Side-chain replacements in a nanobody against an AraC/XylS-type domain

An aspartate stands beside a tyrosine on one helix of the target site, offering hydrogen bonds near a patch of leucines. The target is an HTH AraC/XylS-type domain-containing protein from Phyllobacteriaceae. All structures and binding outcomes here came from a predictive model, and none from an assay.

Target sequence: MRLKGDGLLKRIFATIRRRDPPASDRAREVMTRHIFDLTALVLDGFARGGGKRKDKGIAAARLKLIKQDILERLHDPGLHIDAVARRQGVTPRYIQRLFESEGTTFSDFVRGSRLDLAYRLLHERDLVSTTIATIAYDAGFSDISSFNRAFRRRFELTPSEVRARLLAG

Starting nanobody: QVQLVETGGGLVQPGGSLKLSCAASGSISSFHFVGWYRQAPGKQRELVATMLGSGRTYSEDSVKGRFTISRDNAKNTVYLQMNSLKPEDTAVYYCNARRLLGRPVRYWGQGTQVTVSS

Here is the predicted structure of the unmutated complex.
């Protein structure tokens, strides 16, 4: 691997090494974003000559990690785009752009994934004695009426009907 | 690959207590279902207690009020506190973890023997 922008990497490391705390939370945010921007610029330098294809590969890889982060935390009602962005070292705007490139949004992906989790939980024989409300809350919904409506829209069956079909089979 | 290792089994007198541990080699936060199963000699493996991703728990009726499942996310460890043990609780106890979305997986531990005898 050949690094381009060797002087750029030295400036990034020099910035980190200064260890002066930012004057405010805003300054910390700006510094953090600056470091990420410089790092991205160095990575783009490696992609020269096939940039569009490599840009798509990097974006796809980032989106995969973002989706994995979301799928691991679906039960958490505090799952928000800001928290995912913070953990992944990106901005909420960038996350939205990645989902838009697939024709969806962060919120739609989260809701769809929670419905899929609830569907899978309803098919667990070991959980047959649990209530539908418990399944919904475990999947990260906070409102049972909203859950029932969205579930029916996605699967064209109620949660109770799905469970009844499992018990009949 | 995640490995599950059970510890804490042993010989105990009726009415005694044991605490089983299931240490995971990786983060358990990605699993939607973790739990304890047991298999007595000549019987099928049965669910004892489970914890869902939200932390909600469920126990088989025969152990309800006596066994409590818990977890320590910092240690990636699931526990089963067993109180008021009876001879019919004698079994090999297995830890299980399942991911239901993305790439579904199911992992089992090797089991730990619990023997309740005078």
């Amino acid at each position: 691997m050949r690094l381009k922008g060797d002087g750029l990497l030295k400036r990034i490391f020099a910035t980190i090494r200064r260890r002066d705390p930012p004057a405010s939370d805003r300054a910390r945010e700006v510094m953090t974003r600056h470091i990420f921007d410089l790092t991205a610029l160095v990575l783009d330098g490696f992609a020269r000559g096939g940039g569009k294809r490599k840009d798509k590969g990097i974006a796809a890889a980032r989106l995969k990690l973002i989706k994995q982060d979301i799928l691991e935390r679906l039960h958490d009602p505090g799952l928000h785009i800001d928290a995912v962005a913070r953990r992944q070292g990106v901005t909420p705007r960038y996350i939205q752009r990645l989902f838009e490139s697939e024709g969806t949004t962060f919120s739609d992906f989260v809701r769809g994934s929670r419905l899929d989790l609830a569907y899978r939980l309803l098919h667990e024989r070991d959980l047959v004695s649990t209530t539908i409300a418990t399944i919904a809350y475990d999947a990260g919904f906070s409102d049972i009426s909203s859950f029932n409506r969205a579930f029916r829209r996605r699967f064209e069956l109620t949660p109770s009907e799905v469970r009844a079909r499992l018990l009949a089979g | 690959q995640v490995q599950l290792v059970e510890t804490g089994g042993g010989l105990v007198q009726p009415g005694g207590s044991l605490k089983l541990s299931c240490a995971a080699s990786g983060s358990i936060s990605s699993f939607h279902f973790v739990g304890w199963y047991r298999q007595a000699p000549g019987k099928q493996r049965e669910l004892v207690a489970t914890m869902l991703g939200s932390g909600r728990t469920y126990s088989e009726d025969s152990v309800k009020g006596r066994f409590t499942i818990s977890r320590d996310n910092a240690k990636n460890t699931v526990y089963l506190q067993m109180n008021s043990l009876k001879p019919e609780d004698t079994a090999v106890y297995y830890c299980n973890a399942r991911r239901l979305l993305g790439r579904p997986v199911r992992y089992w531990g090797q089991g730990t023997q619990v023997t309740v005898s005078s």

Numbering runs sequentially along each chain, not by an antibody scheme. Replaced residues belong to the nanobody, and the partners they touch belong to the target. Each trial was compared with the parent sequence, the best design up to that point, which changed only where stated.

1. The first trial put valine in place of Leu101, a CDR3 residue resting against the target's Asp116 and Leu117. Computed binding hardly moved. The nanobody shifted, but valine kept both partners, suggesting that a shorter hydrophobic side chain sufficed.

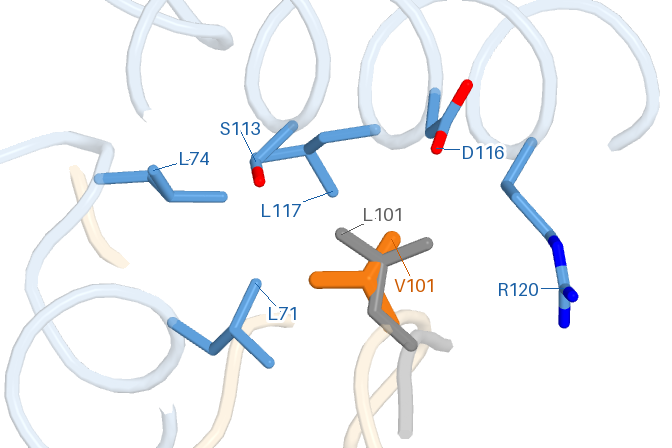
Valine in place of Leu101 near Asp116, Leu117 and Arg120, with the old side chain gray, the new one orange and target residues blue. The close-ups each come from a single predicted structure, whose polar contacts are dashed; the description keeps to bonds found in a majority of the models.

2. Tryptophan went in place of Gly53 in CDR2, whose backbone hydrogen-bonded to His75. Predicted binding stayed about level. The ring lay along target residues Glu72 to His75, but the hydrogen bond disappeared, so added surface may only have offset what was lost.

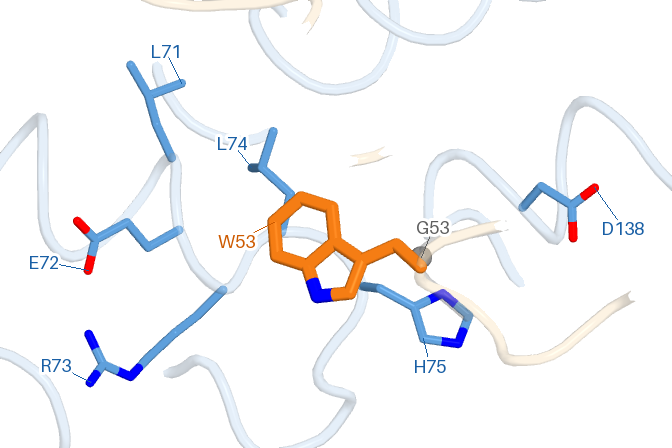
Tryptophan in place of Gly53, beside Glu72, Arg73, Leu74 and His75.

3. In CDR1, proline was tried in place of Phe33, which leaned on Leu127. The replacement left computed binding much the same. Proline found no lasting partner as the nanobody repositioned, so the aromatic ring was apparently dispensable.

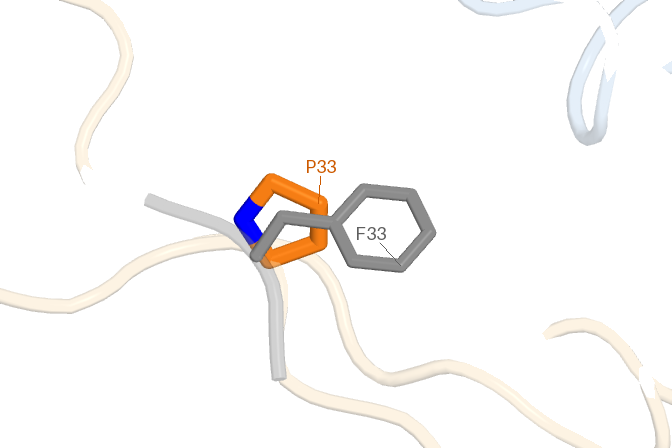
Proline in place of Phe33, with the old binder overlaid on the new pose and no target residue near enough to draw.

4. CDR2 received arginine in place of Gly53, aspartate in place of Ser54 and leucine in place of Arg56. The old residues had hydrogen-bonded to His75, hydrogen-bonded to Asp138 and touched Tyr137, respectively. Computed binding went down sharply. The model could not place this variant reliably. A negative charge facing Asp138 may have been repelled, though no replacement was isolated.

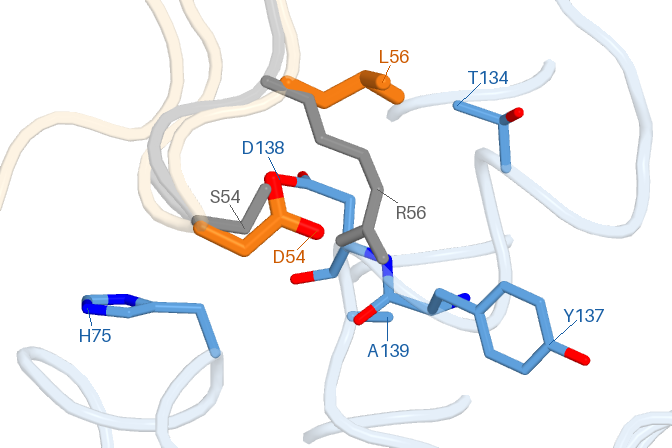
Leucine in place of Arg56 and aspartate in place of Ser54, overlaid on the earlier pose near Tyr137 and Asp138.

5. This trial combined aspartate in place of Gly53, threonine in place of Ser54 and isoleucine in place of Arg98. Gly53 and Ser54 had bonded to His75 and Asp138, while Arg98 in CDR3 formed salt bridges with Glu124 and Asp126. The set was predicted to impair binding. Both new CDR2 residues met His75, and isoleucine had no stable contact. Giving up partners for those acidic target residues was a plausible cost, though blame could not be assigned.

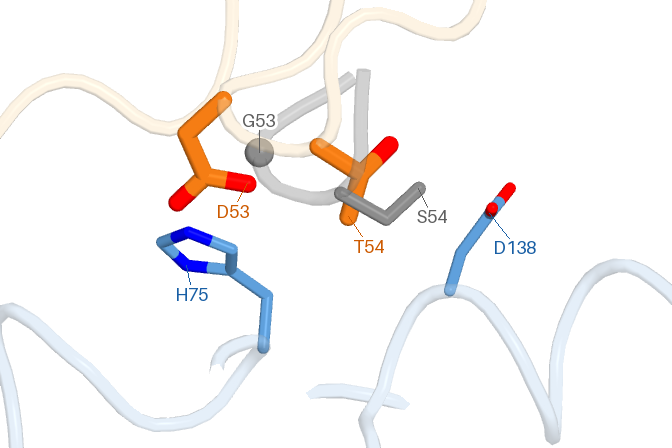
Threonine in place of Ser54 and aspartate in place of Gly53, with His75 and Asp138.

6. Asparagine was put in place of Ser30, a CDR1 residue touching Glu72. No appreciable change in binding was predicted. Asparagine kept that contact, and the loss of the salt bridge from the nanobody's Arg98 to Asp126 seemed tolerable.

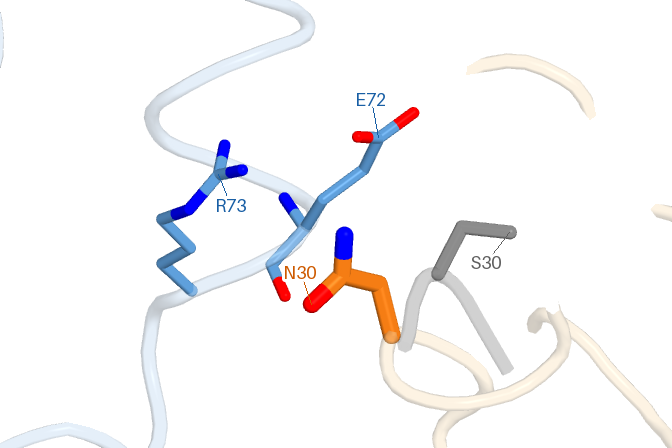
Asparagine in place of Ser30, near Glu72 and Arg73.

7. Next came asparagine in place of Leu52, which lay against Leu127 and Asp138 from CDR2. Computed binding went down. Asparagine hydrogen-bonded to Asp138 but left Leu127, and neighboring Ser54 lost part of its hold on Asp138. The new bond probably repaid too little of the lost packing.

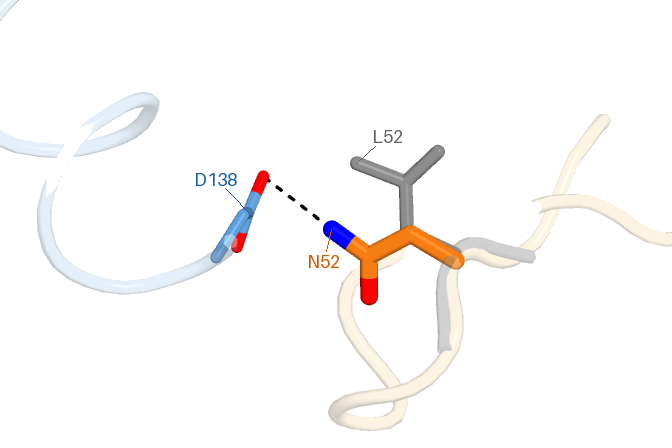
Asparagine in place of Leu52 beside Asp138, with the old binder overlaid on the new pose.

8. Glutamine was tried in place of Gly53, whose backbone bonded to His75. This was predicted to improve binding, and the variant became the parent sequence. As the nanobody shifted, glutamine settled against His75 and hydrogen-bonded to the backbone of Glu72. Its flexible, polar reach likely supplied a bond that tryptophan had not.

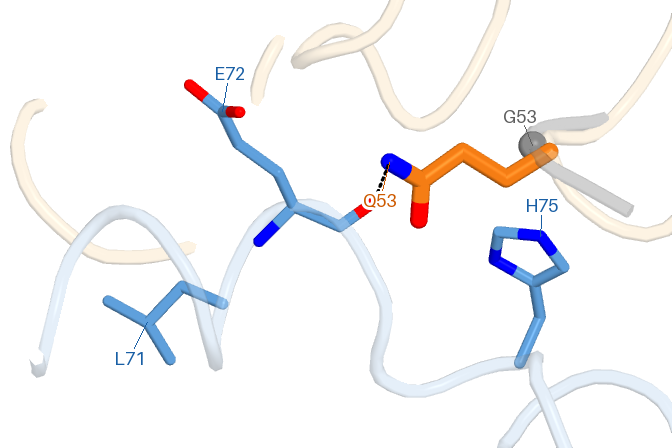
Glutamine in place of Gly53 near Leu71, Glu72 and His75, with the old binder overlaid on the new pose.

9. Threonine went in place of Ser54, which still hydrogen-bonded to Asp138. Computed binding went up, and the replacement was carried forward. Threonine nestled against Asp138 in an adjusted pose, perhaps fitting more closely through its extra methyl group. Its presence in trial 5 showed how a combination can hide a useful replacement.

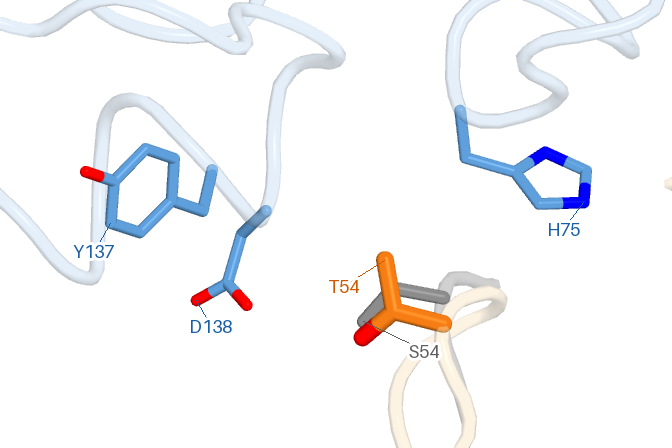
Threonine in place of Ser54, with His75, Tyr137 and Asp138.

10. Valine was put in place of Tyr58, a CDR2 residue by then touching Asp126. The model predicted improved binding, so valine joined the parent sequence. It met Leu127 instead, plausibly a better match for a small hydrophobic side chain.

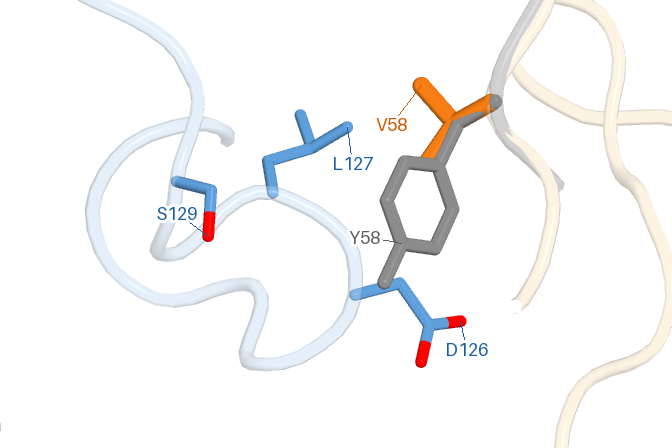
Valine in place of Tyr58, near Asp126, Leu127 and Ser129.

11. This variant had serine in place of Arg56, threonine in place of Leu101 and tyrosine in place of Gly102. Arg56 had touched Thr134 and formed a salt bridge with Asp138, Leu101 had met Asp116 and Leu117, and Gly102 had grazed Leu71. Computed binding fell steeply. Tyrosine spread over Leu38, Leu41, Gln68, Leu71 and Glu72, but serine only brushed Thr134, and the nanobody's Leu100 came off Leu117. The new surface apparently could not make up for disturbing the old.

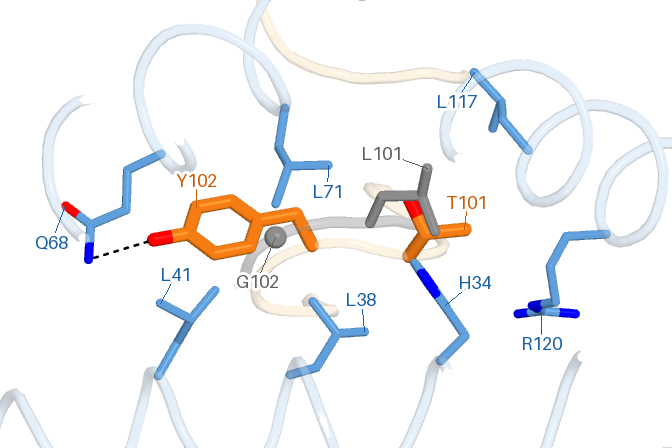
Threonine in place of Leu101 and tyrosine in place of Gly102 near Gln68, Leu71 and Leu117, with the old binder overlaid on the new pose.

12. Serine in place of Arg56, the partner of Thr134 and Asp138, was then tried alone. It was predicted to impair binding, though less than the combination. Serine hydrogen-bonded to Asp138 but gave up Thr134 and the salt bridge, while CDR3 lost contacts with Arg120 and Asp116. It may have been too short for this position.

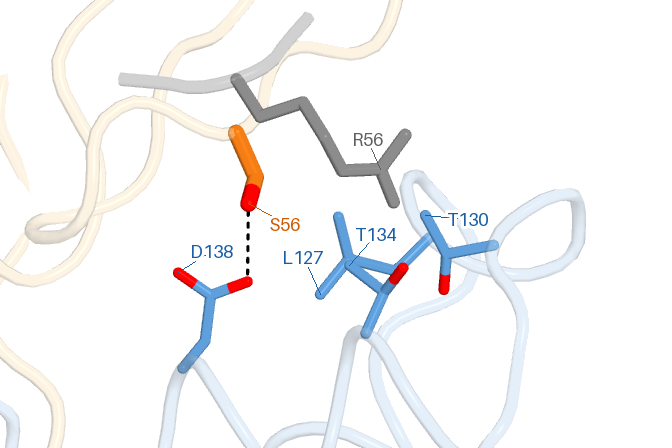
Serine in place of Arg56, with Thr134 and Asp138.

13. Tyrosine in place of Gly102, which only skimmed Leu71, was also tried alone. Computed binding was essentially unchanged. Tyrosine hydrogen-bonded to Gln68 and lay against Leu71, and the contacts did not explain why this brought no gain.

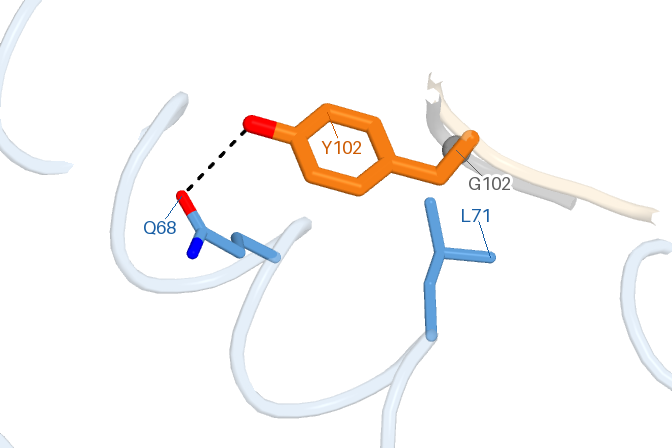
Tyrosine in place of Gly102, beside Gln68 and Leu71.

14. Threonine in place of Ser30, leucine in place of Phe33 and asparagine in place of Arg56 came together. Ser30 had touched Glu72, Phe33 had covered Leu121, Glu124 and Leu127, and Arg56 had engaged Thr134 and Asp138. Computed binding went up, and all three entered the parent sequence. The new residues kept those partners except Asp138. Elsewhere in the nanobody, His32 bonded to the backbone of Leu71, Leu52 reached Leu121, and the Gln53 backbone bonded to Asp138. A closer overall fit seemed likely, but no single replacement could be credited.

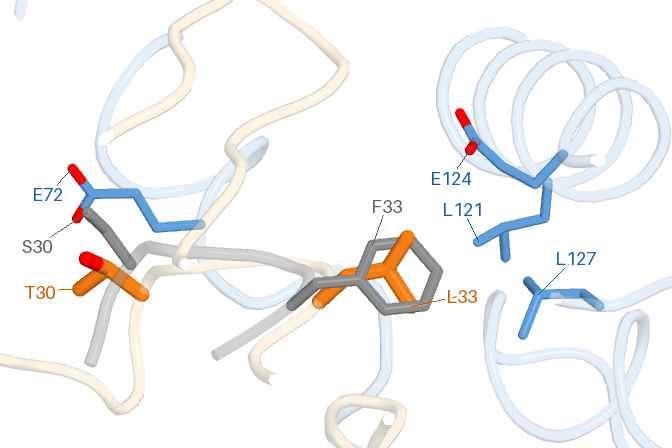
Leucine in place of Phe33 and threonine in place of Ser30, with Glu72, Leu121, Glu124 and Leu127.

15. Asparagine in place of Leu52 was revisited, with that leucine now touching Leu121, Leu127 and Asp138. Down went computed binding again. Asparagine bonded to Asp138 but abandoned both target leucines, and the nanobody's Gln53 and Thr54 lost their backbone bonds to Asp138. The repeat suggested that this position needed hydrophobic bulk.

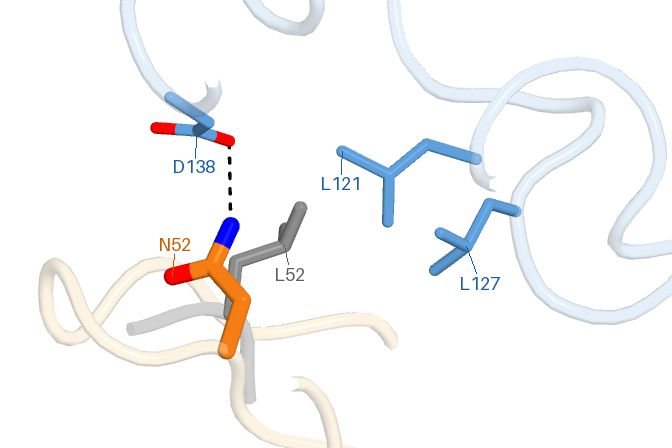
Asparagine in place of Leu52, near Leu121, Leu127 and Asp138.

16. Asparagine went in place of Thr54, which touched His75 and Tyr137 and bonded to Asp138 through both backbone and side chain. Predicted binding held roughly steady. Asparagine kept only its backbone bond and packing with Asp138, which may have been the contacts that mattered.

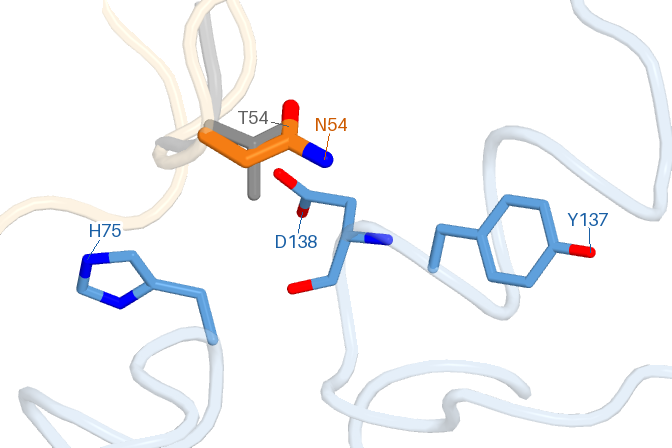
Asparagine in place of Thr54, with His75, Tyr137 and Asp138.

17. Isoleucine in place of Val58 was joined by glutamine in place of Arg99 and proline in place of Leu101. Val58 had only brushed the loop around Leu127, Arg99 had formed a salt bridge with Glu72, and Leu101 had touched Leu71, Asp116 and Leu117. Together they were predicted to impair binding severely. Isoleucine met Leu127, but glutamine had no steady partner and proline kept only Leu117. A weakened CDR3 grip was a likely cause, though the replacements were not separated.

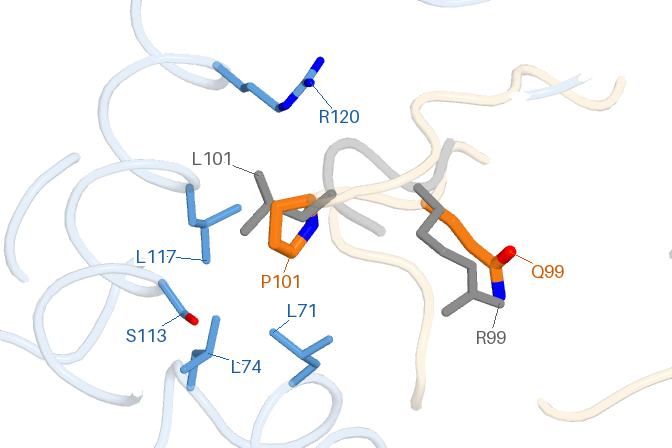
Proline in place of Leu101 and glutamine in place of Arg99 near Leu71, Leu117 and Arg120, with the old binder overlaid on the new pose.

The best design came from trial 14 and carried Thr30, Leu33, Gln53, Thr54, Asn56 and Val58. Its computed binding was far above that of the start, and its interface was modelled with confidence.

Final nanobody: QVQLVETGGGLVQPGGSLKLSCAASGSISTFHLVGWYRQAPGKQRELVATMLQTGNTVSEDSVKGRFTISRDNAKNTVYLQMNSLKPEDTAVYYCNARRLLGRPVRYWGQGTQVTVSS

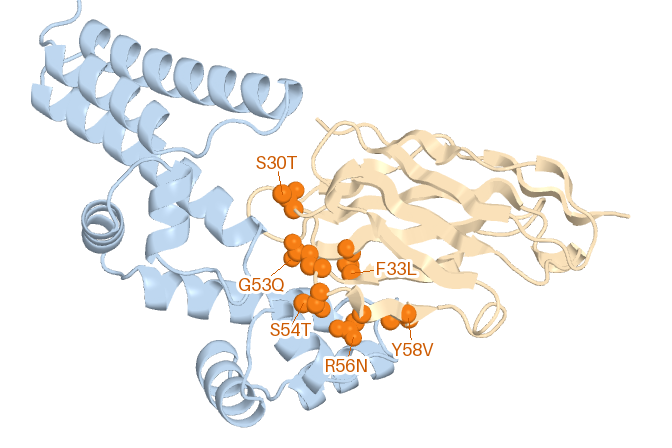
The final complex, with the target pale blue, the nanobody pale orange and side chains differing from the start as orange spheres.

The predictions favored hydrophobic cover for the target's Leu117, Leu121 and Leu127, supplied by nanobody positions 33, 52, 100 and 101, with leucine at 52 the best supported. They favored neutral polar side chains in CDR2: glutamine at 53 to reach Glu72 and His75, and threonine or asparagine at 54 against Asp138. At 58, valine fared better than tyrosine. The nanobody's Arg98 and Arg99 paired with Glu124 and Glu72 and seemed worth keeping, although each was replaced only in combination.

The predictions argued against asparagine at 52 and serine at 56 and, less directly, against acidic residues at 53 or 54 and threonine or proline at 101. Large rings at 53 or 102 added contact without any computed gain.